Interviewer: A lone tyrosine stands out on this face of acylphosphatase, on a helix rich in arginine and beside a strand that alternates acidic and greasy residues. What does a nanobody need in order to hold such a surface? These are the starting sequences.
Target, acylphosphatase: MRHFDIQVYGRVQGVGFRFAARKEARKLGLRGWVSNEMDGSVRAAVEGPEDRCYAFIRWCRQGPGYSWVERIEIGEASCRGLGVFSIR
Binder, starting nanobody: QVQLQESGGGLVQAGGSLTLSCAVSGLTSRILRLGWFRQAPGKEREFVAAISTVLDETYYTDSVKGRFTISRDNAKNTVFLQMNSLKPEDTAVYYCAASKRYPGYGRLTPEEVDYWGQGTQVTVSS

Structure prediction before any mutation:
């Protein structure tokens, strides 16, 4: 069980990113959340098996649909017992 | 907790090639970036190249772009630096470096490095 904090920069708000992220995270069996930030970025936290967390990170870097991901920040932290993946 | 062991250094003529290897062992699952620095006598360690472990994105300092290629073998936790078209100014001790962070920037700084290797000497003769 791993915990990753993720922040995604680029054209990532107003393009369905959070909805797609929830769908992907739930498909991967990940717990956590995704949120729009005031600086225009999208922030997420995921908890789950290492391979599933990495798959989600790769998905974020690629970016869904009409999004365009300029860069991504990734950090690991201790698991916090996050709930079912949700949009905040 | 992470051990880095470099190999592949040596003496080579200008224009030649070398491949450096770095074996990464221990708690390797926490490493988000791997890379290479180098240090010539009397100079500070300088960033050469980095690769992200999750995204396999690569970054190079300008003086080595087009000549050096960083890669890794995911199955063996080994990172490589293929050095082509070597020049005398590439002479240095080369250090493998590992970081537990990926702040989104391409290059590593020494302050971001959590683990260093022991170094391997590369000498390029004219």
């Amino acid at each position: 069980m791993r915990h990753f904090d993720i922040q995604v920069y680029g054209r990532v708000q107003g393009v369905g990113f959070r909805f797609a992220a929830r769908k992907e995270a739930r498909k991967l069996g990940l717990r956590g959340w995704v949120s729009n930030e005031m600086d225009g970025s999208v922030r997420a936290a995921v908890e789950g098996p290492e391979d599933r967390c990495y798959a989600f990170i790769r998905w974020c870097r690629q970016g869904p649909g009409y999004s365009w991901v300029e860069r991504i920040e990734i950090g690991e932290a201790s698991c916090r017992g996050l709930g079912v993946f949700s949009i905040r | 907790q992470v051990q880095l062991q470099e190999s592949g250094g040596g003496l080579v003529q200008a224009g030649g090639s070398l491949t450096l290897s770095c074996a990464v062992s221990g708690l390797t699952s926490r490493i988000l970036r791997l890379g290479w620095f180098r240090q010539a006598p009397g100079k500070e360690r300088e960033f050469v190249a980095a690769i992200s472990t999750v995204l396999d994105e690569t970054y190079y300092t300008d003086s080595v772009k087009g000549r050096f290629t960083i890669s890794r073998d995911n199955a063996k936790n080994t990172v490589f630096l293929q050095m082509n078209s070597l020049k005398p100014e590439d002479t240095a001790v080369y250090y493998c470096a590992a970081s537990k962070r990926y702040p989104g920037y391409g290059r590593l700084t020494p302050e971001e490095v959590d683990y260093w290797g022991q170094g391997t000497q590369v000498t390029v003769s004219s």

Designer: It has to suit three neighbors at once. On the target, Y54, I57, R58 and R61 line the helix, E70 to E76 form the strand, and R2 sits close by. Residue numbers simply count along each chain, not by an antibody scheme. The structures and the binding outcomes here are all computed, not measured, and may be mistaken.

Interviewer: The first design has two substitutions, R33N in CDR1 and P103R in CDR3. Where does it land relative to the template, which for now is the starting nanobody?

Designer: In the template, R33 has no steady target contact, and P103 only grazes R71 and E73. The design is predicted to land above it, so both substitutions carry forward. R103 now packs against the target's E73, L32 reaches G75, and Y105 hydrogen-bonds to E70. The longer side chain at 103 probably helps make contact, but the two substitutions can't be separated.

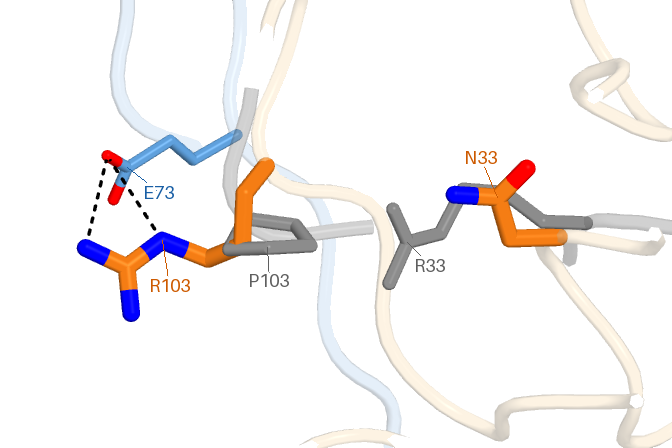
Binder substitutions P103R and R33N, with the old side chains in gray, the new ones in orange and target residue E73 in blue. These views use one predicted model apiece and draw its polar contacts as dashes; the text counts only contacts that most of the models share.

Interviewer: Next, R30Q in CDR1 with G104Y in CDR3. Does this pair make the nanobody bind better?

Designer: R30 forms a salt bridge with the target's E76, and G104 shares a backbone-to-backbone hydrogen bond with I72. No, predicted binding gets worse. Q30 only skims R2 and E76, while Y104 packs on R71 without the backbone bond. Glutamine has no charge to offer E76, which likely costs something.

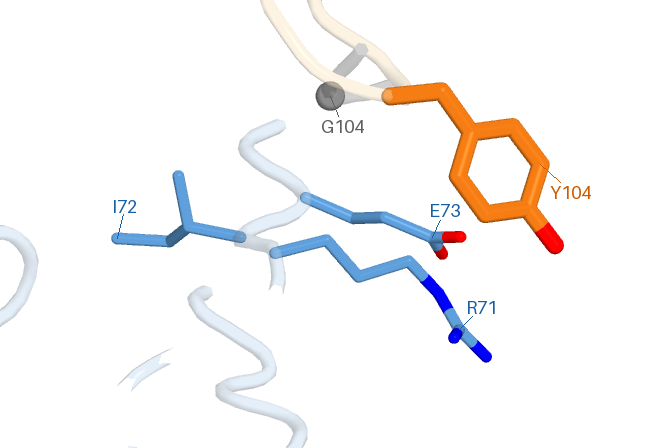
Binder substitution G104Y beside target residues R71, I72 and E73.

Interviewer: Then S29A in CDR1 and Y102F in CDR3. Does this design gain or lose affinity against the template?

Designer: The backbone of S29 hydrogen-bonds to R2 and Y54. Y102 packs on I74 and pairs with it backbone to backbone. The design is predicted to lose affinity. A29 keeps only the bond to R2, and F102 packs on I72 and I74 with its backbone bond intact, but R30 loses its salt bridge to E76. That lost charge pair is a plausible cause.

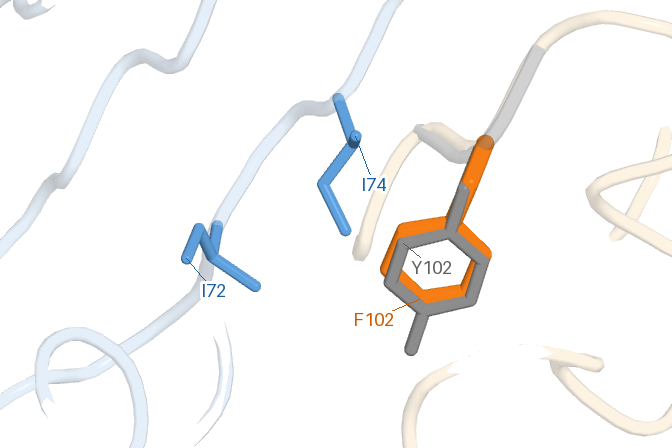
Binder substitution Y102F beside target residues I72 and I74.

Interviewer: V54A in CDR2, together with R103S in CDR3. Where does that one land?

Designer: V54 packs on the target's Y54 and I57, and its backbone bonds to R58. R103 packs on E73. The prediction puts the design below the template. A54 keeps the backbone bond and the tyrosine but loses I57. S103 has only faint contacts, and Y105 drops its hydrogen bond to E70, though L32 now touches Y54. Alanine's smaller greasy surface is a likely part of the cost.

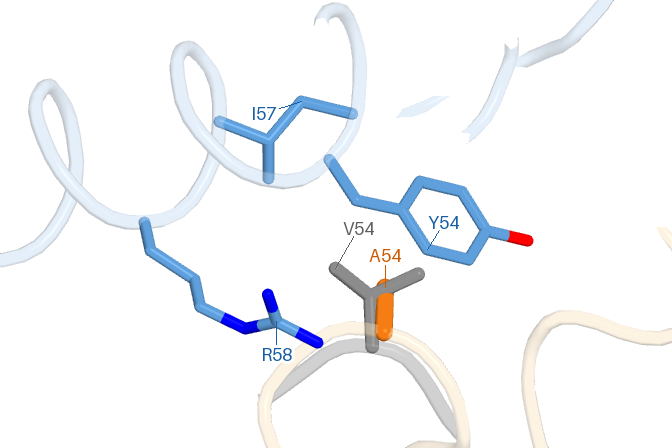
Binder substitution V54A beside target residues Y54, I57 and R58.

Interviewer: Two neighbors in CDR3 now, G104L and Y105G. Do they improve binding?

Designer: G104 holds the backbone bond to I72, while Y105 hydrogen-bonds to E70 and packs on E70 and R71. No, binding is predicted to be far worse. L104 keeps the backbone bond and packs on R61 and I72, but G105 has no steady contact. L32 also loses G75, and Y102 no longer packs on I74. Glycine has no side chain to replace the tyrosine's, which probably matters here.

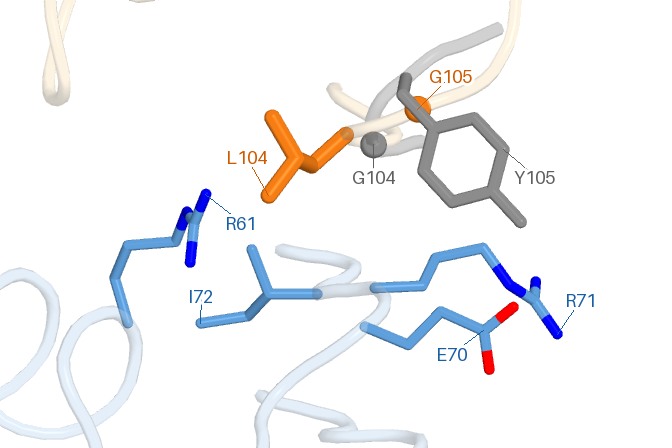
Binder substitutions G104L and Y105G beside target residues R61, E70, R71 and I72.

Interviewer: E57W in CDR2 and R101W in CDR3. Does affinity go up or down?

Designer: E57 packs on R61 and forms a salt bridge with it. R101 just brushes I74. Affinity is predicted to drop sharply. W57 still packs on R61, and W101 packs on G75, but Y105 loses its hydrogen bond to E70. Tryptophan can't supply the negative charge that R61 had as a partner, a likely reason for the drop.

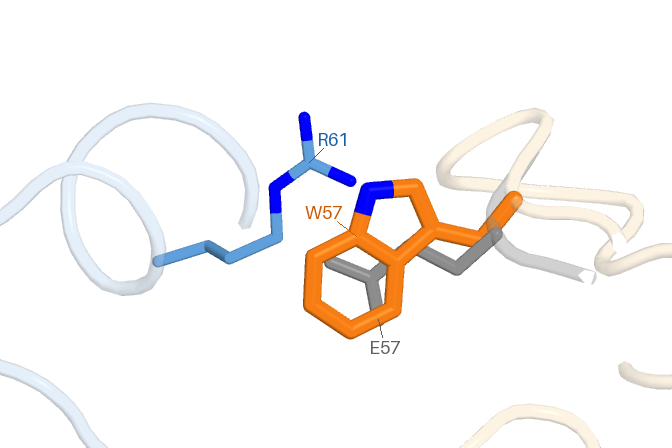
Binder substitution E57W beside target residue R61.

Interviewer: L32W in CDR1 with L55Y in CDR2. Where does this design land?

Designer: L32 packs on I74 and G75, and L55 on R58 and R61. It is predicted to land far below the template. Neither new side chain has a placement that can be trusted, so the contacts don't explain the result. Both aromatics may simply be too big for the space.

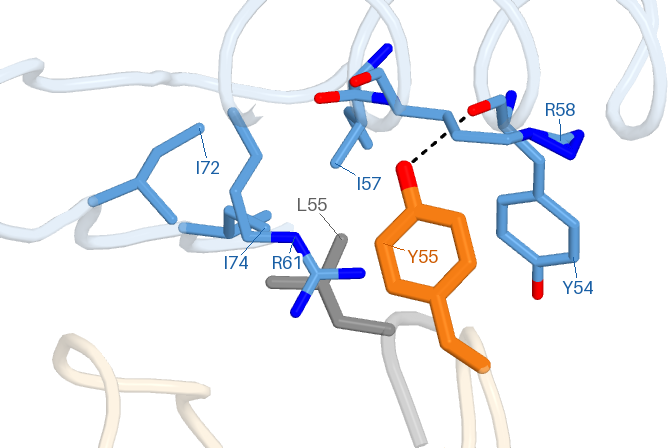
Binder substitution L55Y beside target residues Y54, I57, R58, R61, I72 and I74.

Interviewer: R30K in CDR1 and E111S in CDR3. Is binding better with these?

Designer: R30 has its salt bridge with E76, and E111 has no steady target contact. Yes, predicted binding improves, and K30 and S111 join the template. K30 keeps the salt bridge and also packs on E76, though it sits near the like-charged R2. S111 still touches nothing steadily, and Y105 loses its hydrogen bond to E70. Lysine preserves the positive charge, but the contacts don't show clearly why the design improves.

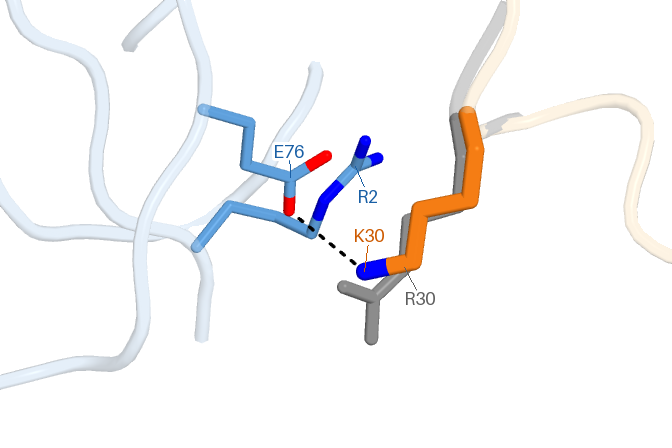
Binder substitution R30K beside target residues R2 and E76.

Interviewer: V54P and L55F, side by side in CDR2. Gain or loss of affinity?

Designer: V54 packs on Y54 and I57 and bonds to R58 through its backbone, while L55 packs on R58 and R61. A large loss is predicted. P54 keeps only the backbone bond. F55 spreads over I57, R58, R61, I72 and I74, so more contact at 55 doesn't rescue the design. Losing the valine's greasy packing may be part of the reason.

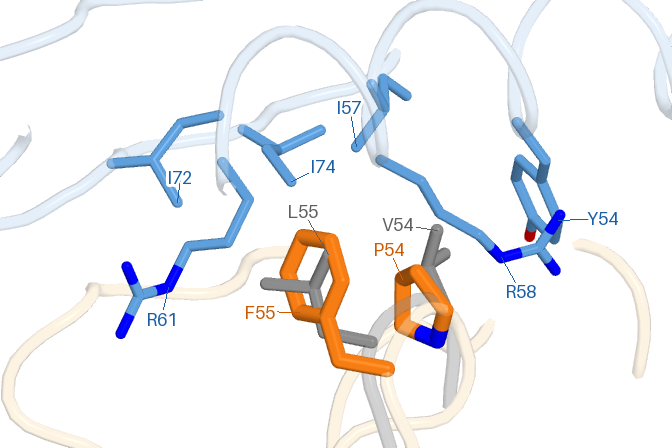
Binder substitutions L55F and V54P beside target residues Y54, I57, R58, R61, I72 and I74.

Interviewer: L55E in CDR2 and R103L in CDR3. Above or below the template?

Designer: L55 packs on the two arginines, R58 and R61, and the backbone of R103 bonds to R71. The design is predicted to fall far below. Neither new residue is placed reliably. A glutamate near two arginines might look attractive on charge alone, so this result remains unexplained.

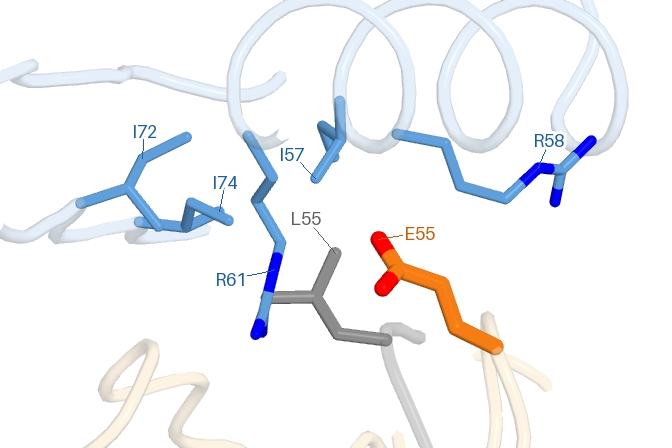
Binder substitution L55E beside target residues I57, R58, R61, I72 and I74.

Interviewer: Y102L and G104A, both in CDR3. Does the nanobody bind better?

Designer: Y102 packs on I72 and I74 and has its backbone bond to I74, and G104 has its own to I72. No, the prediction is weaker binding. L102 keeps the bond and the packing on I74 but loses I72. A104 packs on R71 and gives up its backbone bond. Leucine lacks the tyrosine's broad ring, which may explain the lost packing.

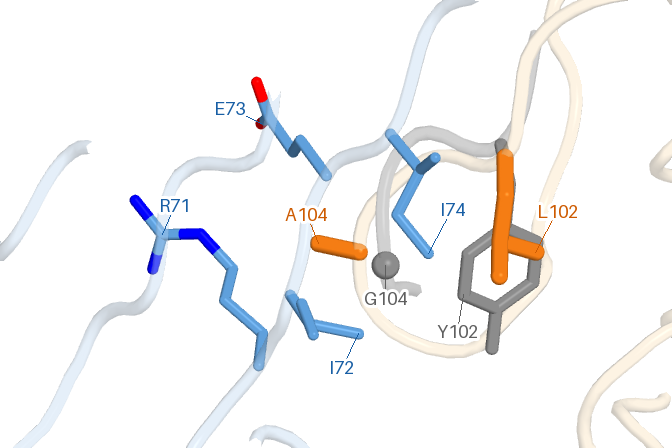
Binder substitutions Y102L and G104A beside target residues R71, I72, E73 and I74.

Interviewer: E57Q in CDR2 with Y105E in CDR3. Does affinity rise or fall?

Designer: E57 has the salt bridge to R61, and Y105 packs on R71. Affinity is predicted to fall a long way. Q57 hardly meets R61, and E105 hardly meets E70. Charge is the likely problem: glutamine has none for R61, and glutamate brings a negative one toward the acidic E70.

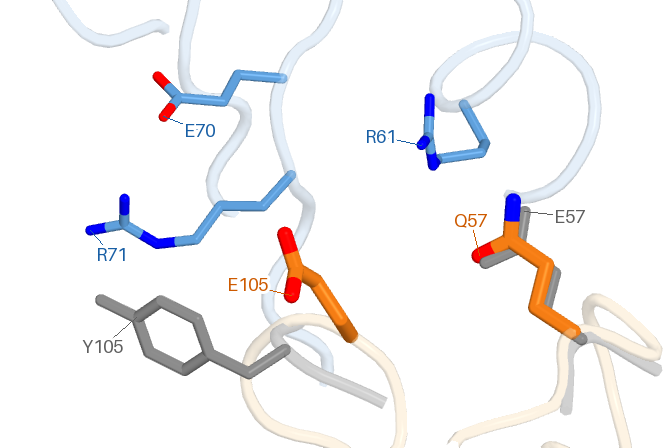
Binder substitutions Y105E and E57Q beside target residues R61, E70 and R71.

Interviewer: S29N in CDR1 and G104P in CDR3. Where does this land?

Designer: The backbone of S29 bonds to R2, and that of G104 to I72. The design is predicted to land far below the template. N29 keeps its bond. P104 packs on R71 and I72 but loses the backbone bond, and K30 loses its salt bridge to E76. Those two losses probably weigh more than the added packing.

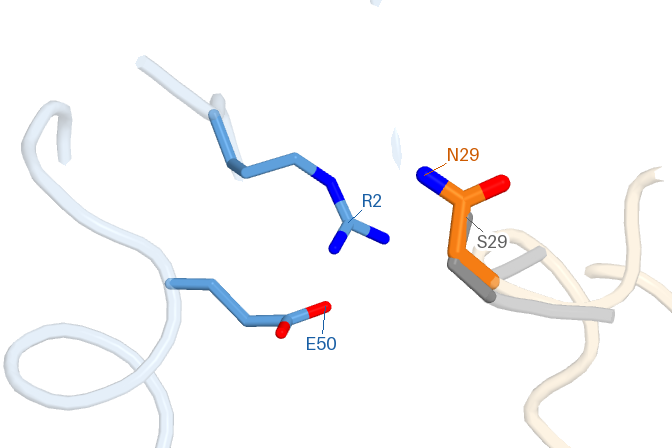
Binder substitution S29N beside target residues R2 and E50.

Interviewer: R103E and E112N, both in CDR3. Is this an improvement?

Designer: The backbone of R103 bonds to R71, and E112 has no steady contact. Yes, predicted binding is far better, and both substitutions enter the template. E103 only grazes E73, and N112 touches nothing steadily. The backbone of G104 now bonds to E73 instead of I72, and Y105 regains its hydrogen bond to E70 and packs there. A glutamate near acidic E73 isn't an obvious advantage, so the size of the gain is not well explained.

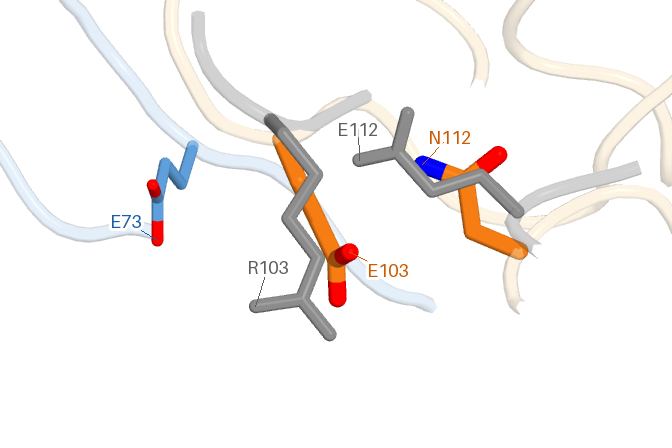
Binder substitutions R103E and E112N beside target residue E73.

Interviewer: E57A in CDR2 and Y105I in CDR3. Does this design gain or lose affinity?

Designer: E57 packs on R61 and holds its salt bridge. Y105 hydrogen-bonds to E70 and packs on E70 and R71. A large loss is predicted. A57 has no steady contact, I105 only skims E70 and R71, and G104 loses its bond to E73, although L55 gains I74. Alanine has no charge and isoleucine no hydroxyl, so both polar links are likely missed.

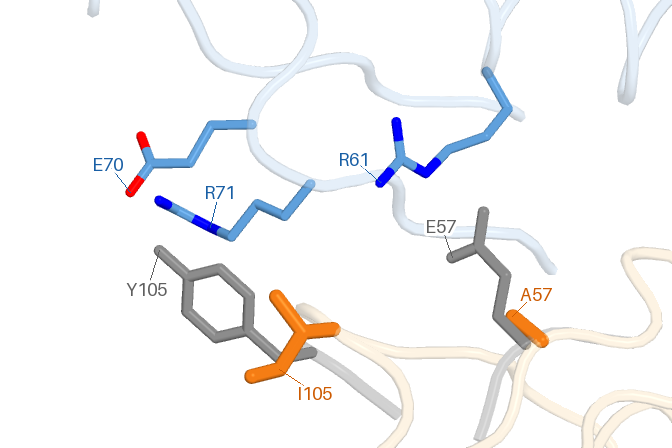
Binder substitutions Y105I and E57A beside target residues R61, E70 and R71.

Interviewer: V54I and L55V in CDR2. Above or below?

Designer: V54 packs on Y54 and I57 with its backbone bonded to R58, and L55 packs on R58 and R61. The design is predicted to be below the template. I54 keeps all of that and adds I74, but V55 reaches only R61. Valine is smaller than leucine, which may be why R58 is lost.

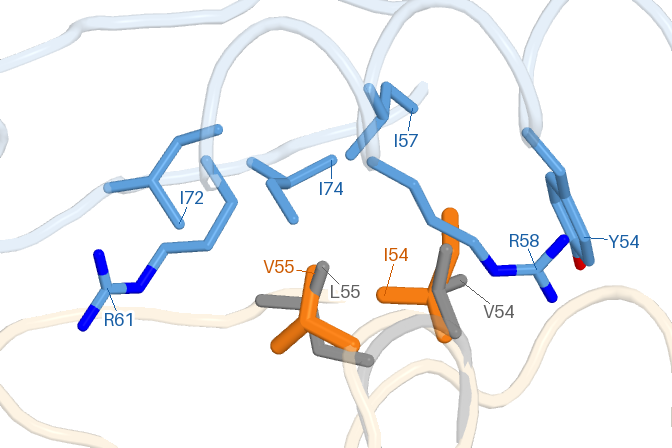
Binder substitutions V54I and L55V beside target residues Y54, I57, R58, R61, I72 and I74.

Interviewer: R101S and Y105T in CDR3. Do they help binding?

Designer: R101 brushes I74, and Y105 has its hydrogen bond to E70 and its packing on E70 and R71. No, binding is predicted to be far worse. S101 brushes I74 much as before, but T105 has no steady contact, and G104 loses its bond to E73. Threonine has a hydroxyl but no ring and less reach, a likely reason.

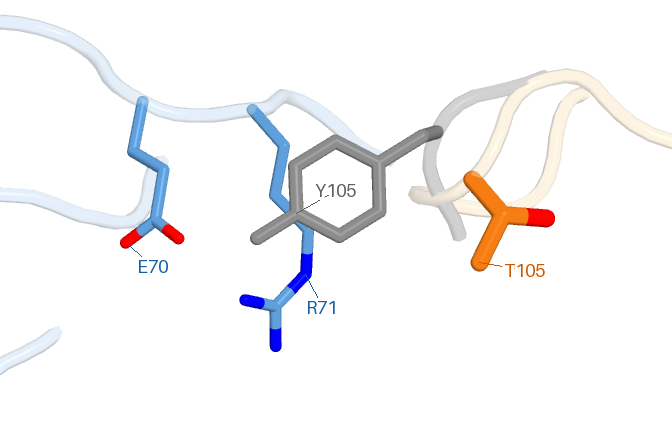
Binder substitution Y105T beside target residues E70 and R71.

Interviewer: Which design stands best overall, and how does it differ from the start?

Designer: The one with R30K, R33N, P103E, E111S and E112N, predicted to bind far better than the starting nanobody.
Best design: QVQLQESGGGLVQAGGSLTLSCAVSGLTSKILNLGWFRQAPGKEREFVAAISTVLDETYYTDSVKGRFTISRDNAKNTVFLQMNSLKPEDTAVYYCAASKRYEGYGRLTPSNVDYWGQGTQVTVSS

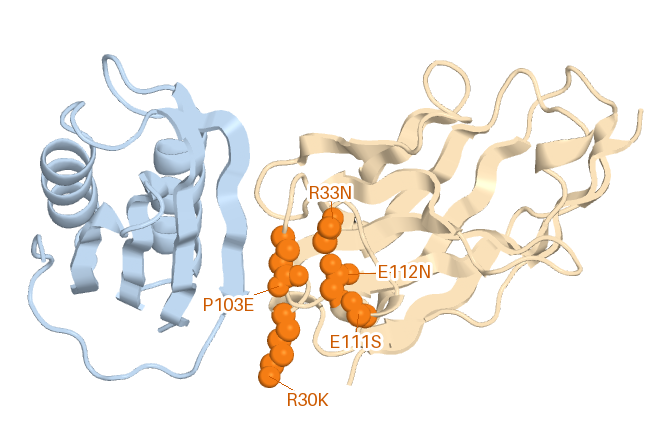
The whole final complex, with the target in pale blue, the binder in pale orange and the side chains that differ from the start as orange spheres.

Interviewer: So what does this target want from a binder?

Designer: The predictions favor a tyrosine at 105, for E70 and R71: glycine, glutamate, isoleucine and threonine all come out far worse. They favor a glutamate at 57 for R61, since tryptophan, glutamine and alanine do too. Next to it, V54 and L55 give modest greasy packing against Y54, I57 and the arginines, and no replacement, larger or smaller, is predicted to help.

At 30, a positive charge suits E76. At 102, tyrosine is favored over phenylalanine and leucine for covering I72 and I74. Glycine is favored at 104, where its backbone meets the strand and every side chain tried comes out worse.

Position 103 is harder to read. Arginine and then glutamate appear in improved designs, serine and leucine in weaker ones, and charge alone doesn't explain that. The changes at 33, 111 and 112 have no steady contact, so their share is unknown.

What to avoid is uncharged residues at 57, small or acidic ones at 105, and bulk at 104. Every substitution was paired with another, so these are leanings about single positions, not proof.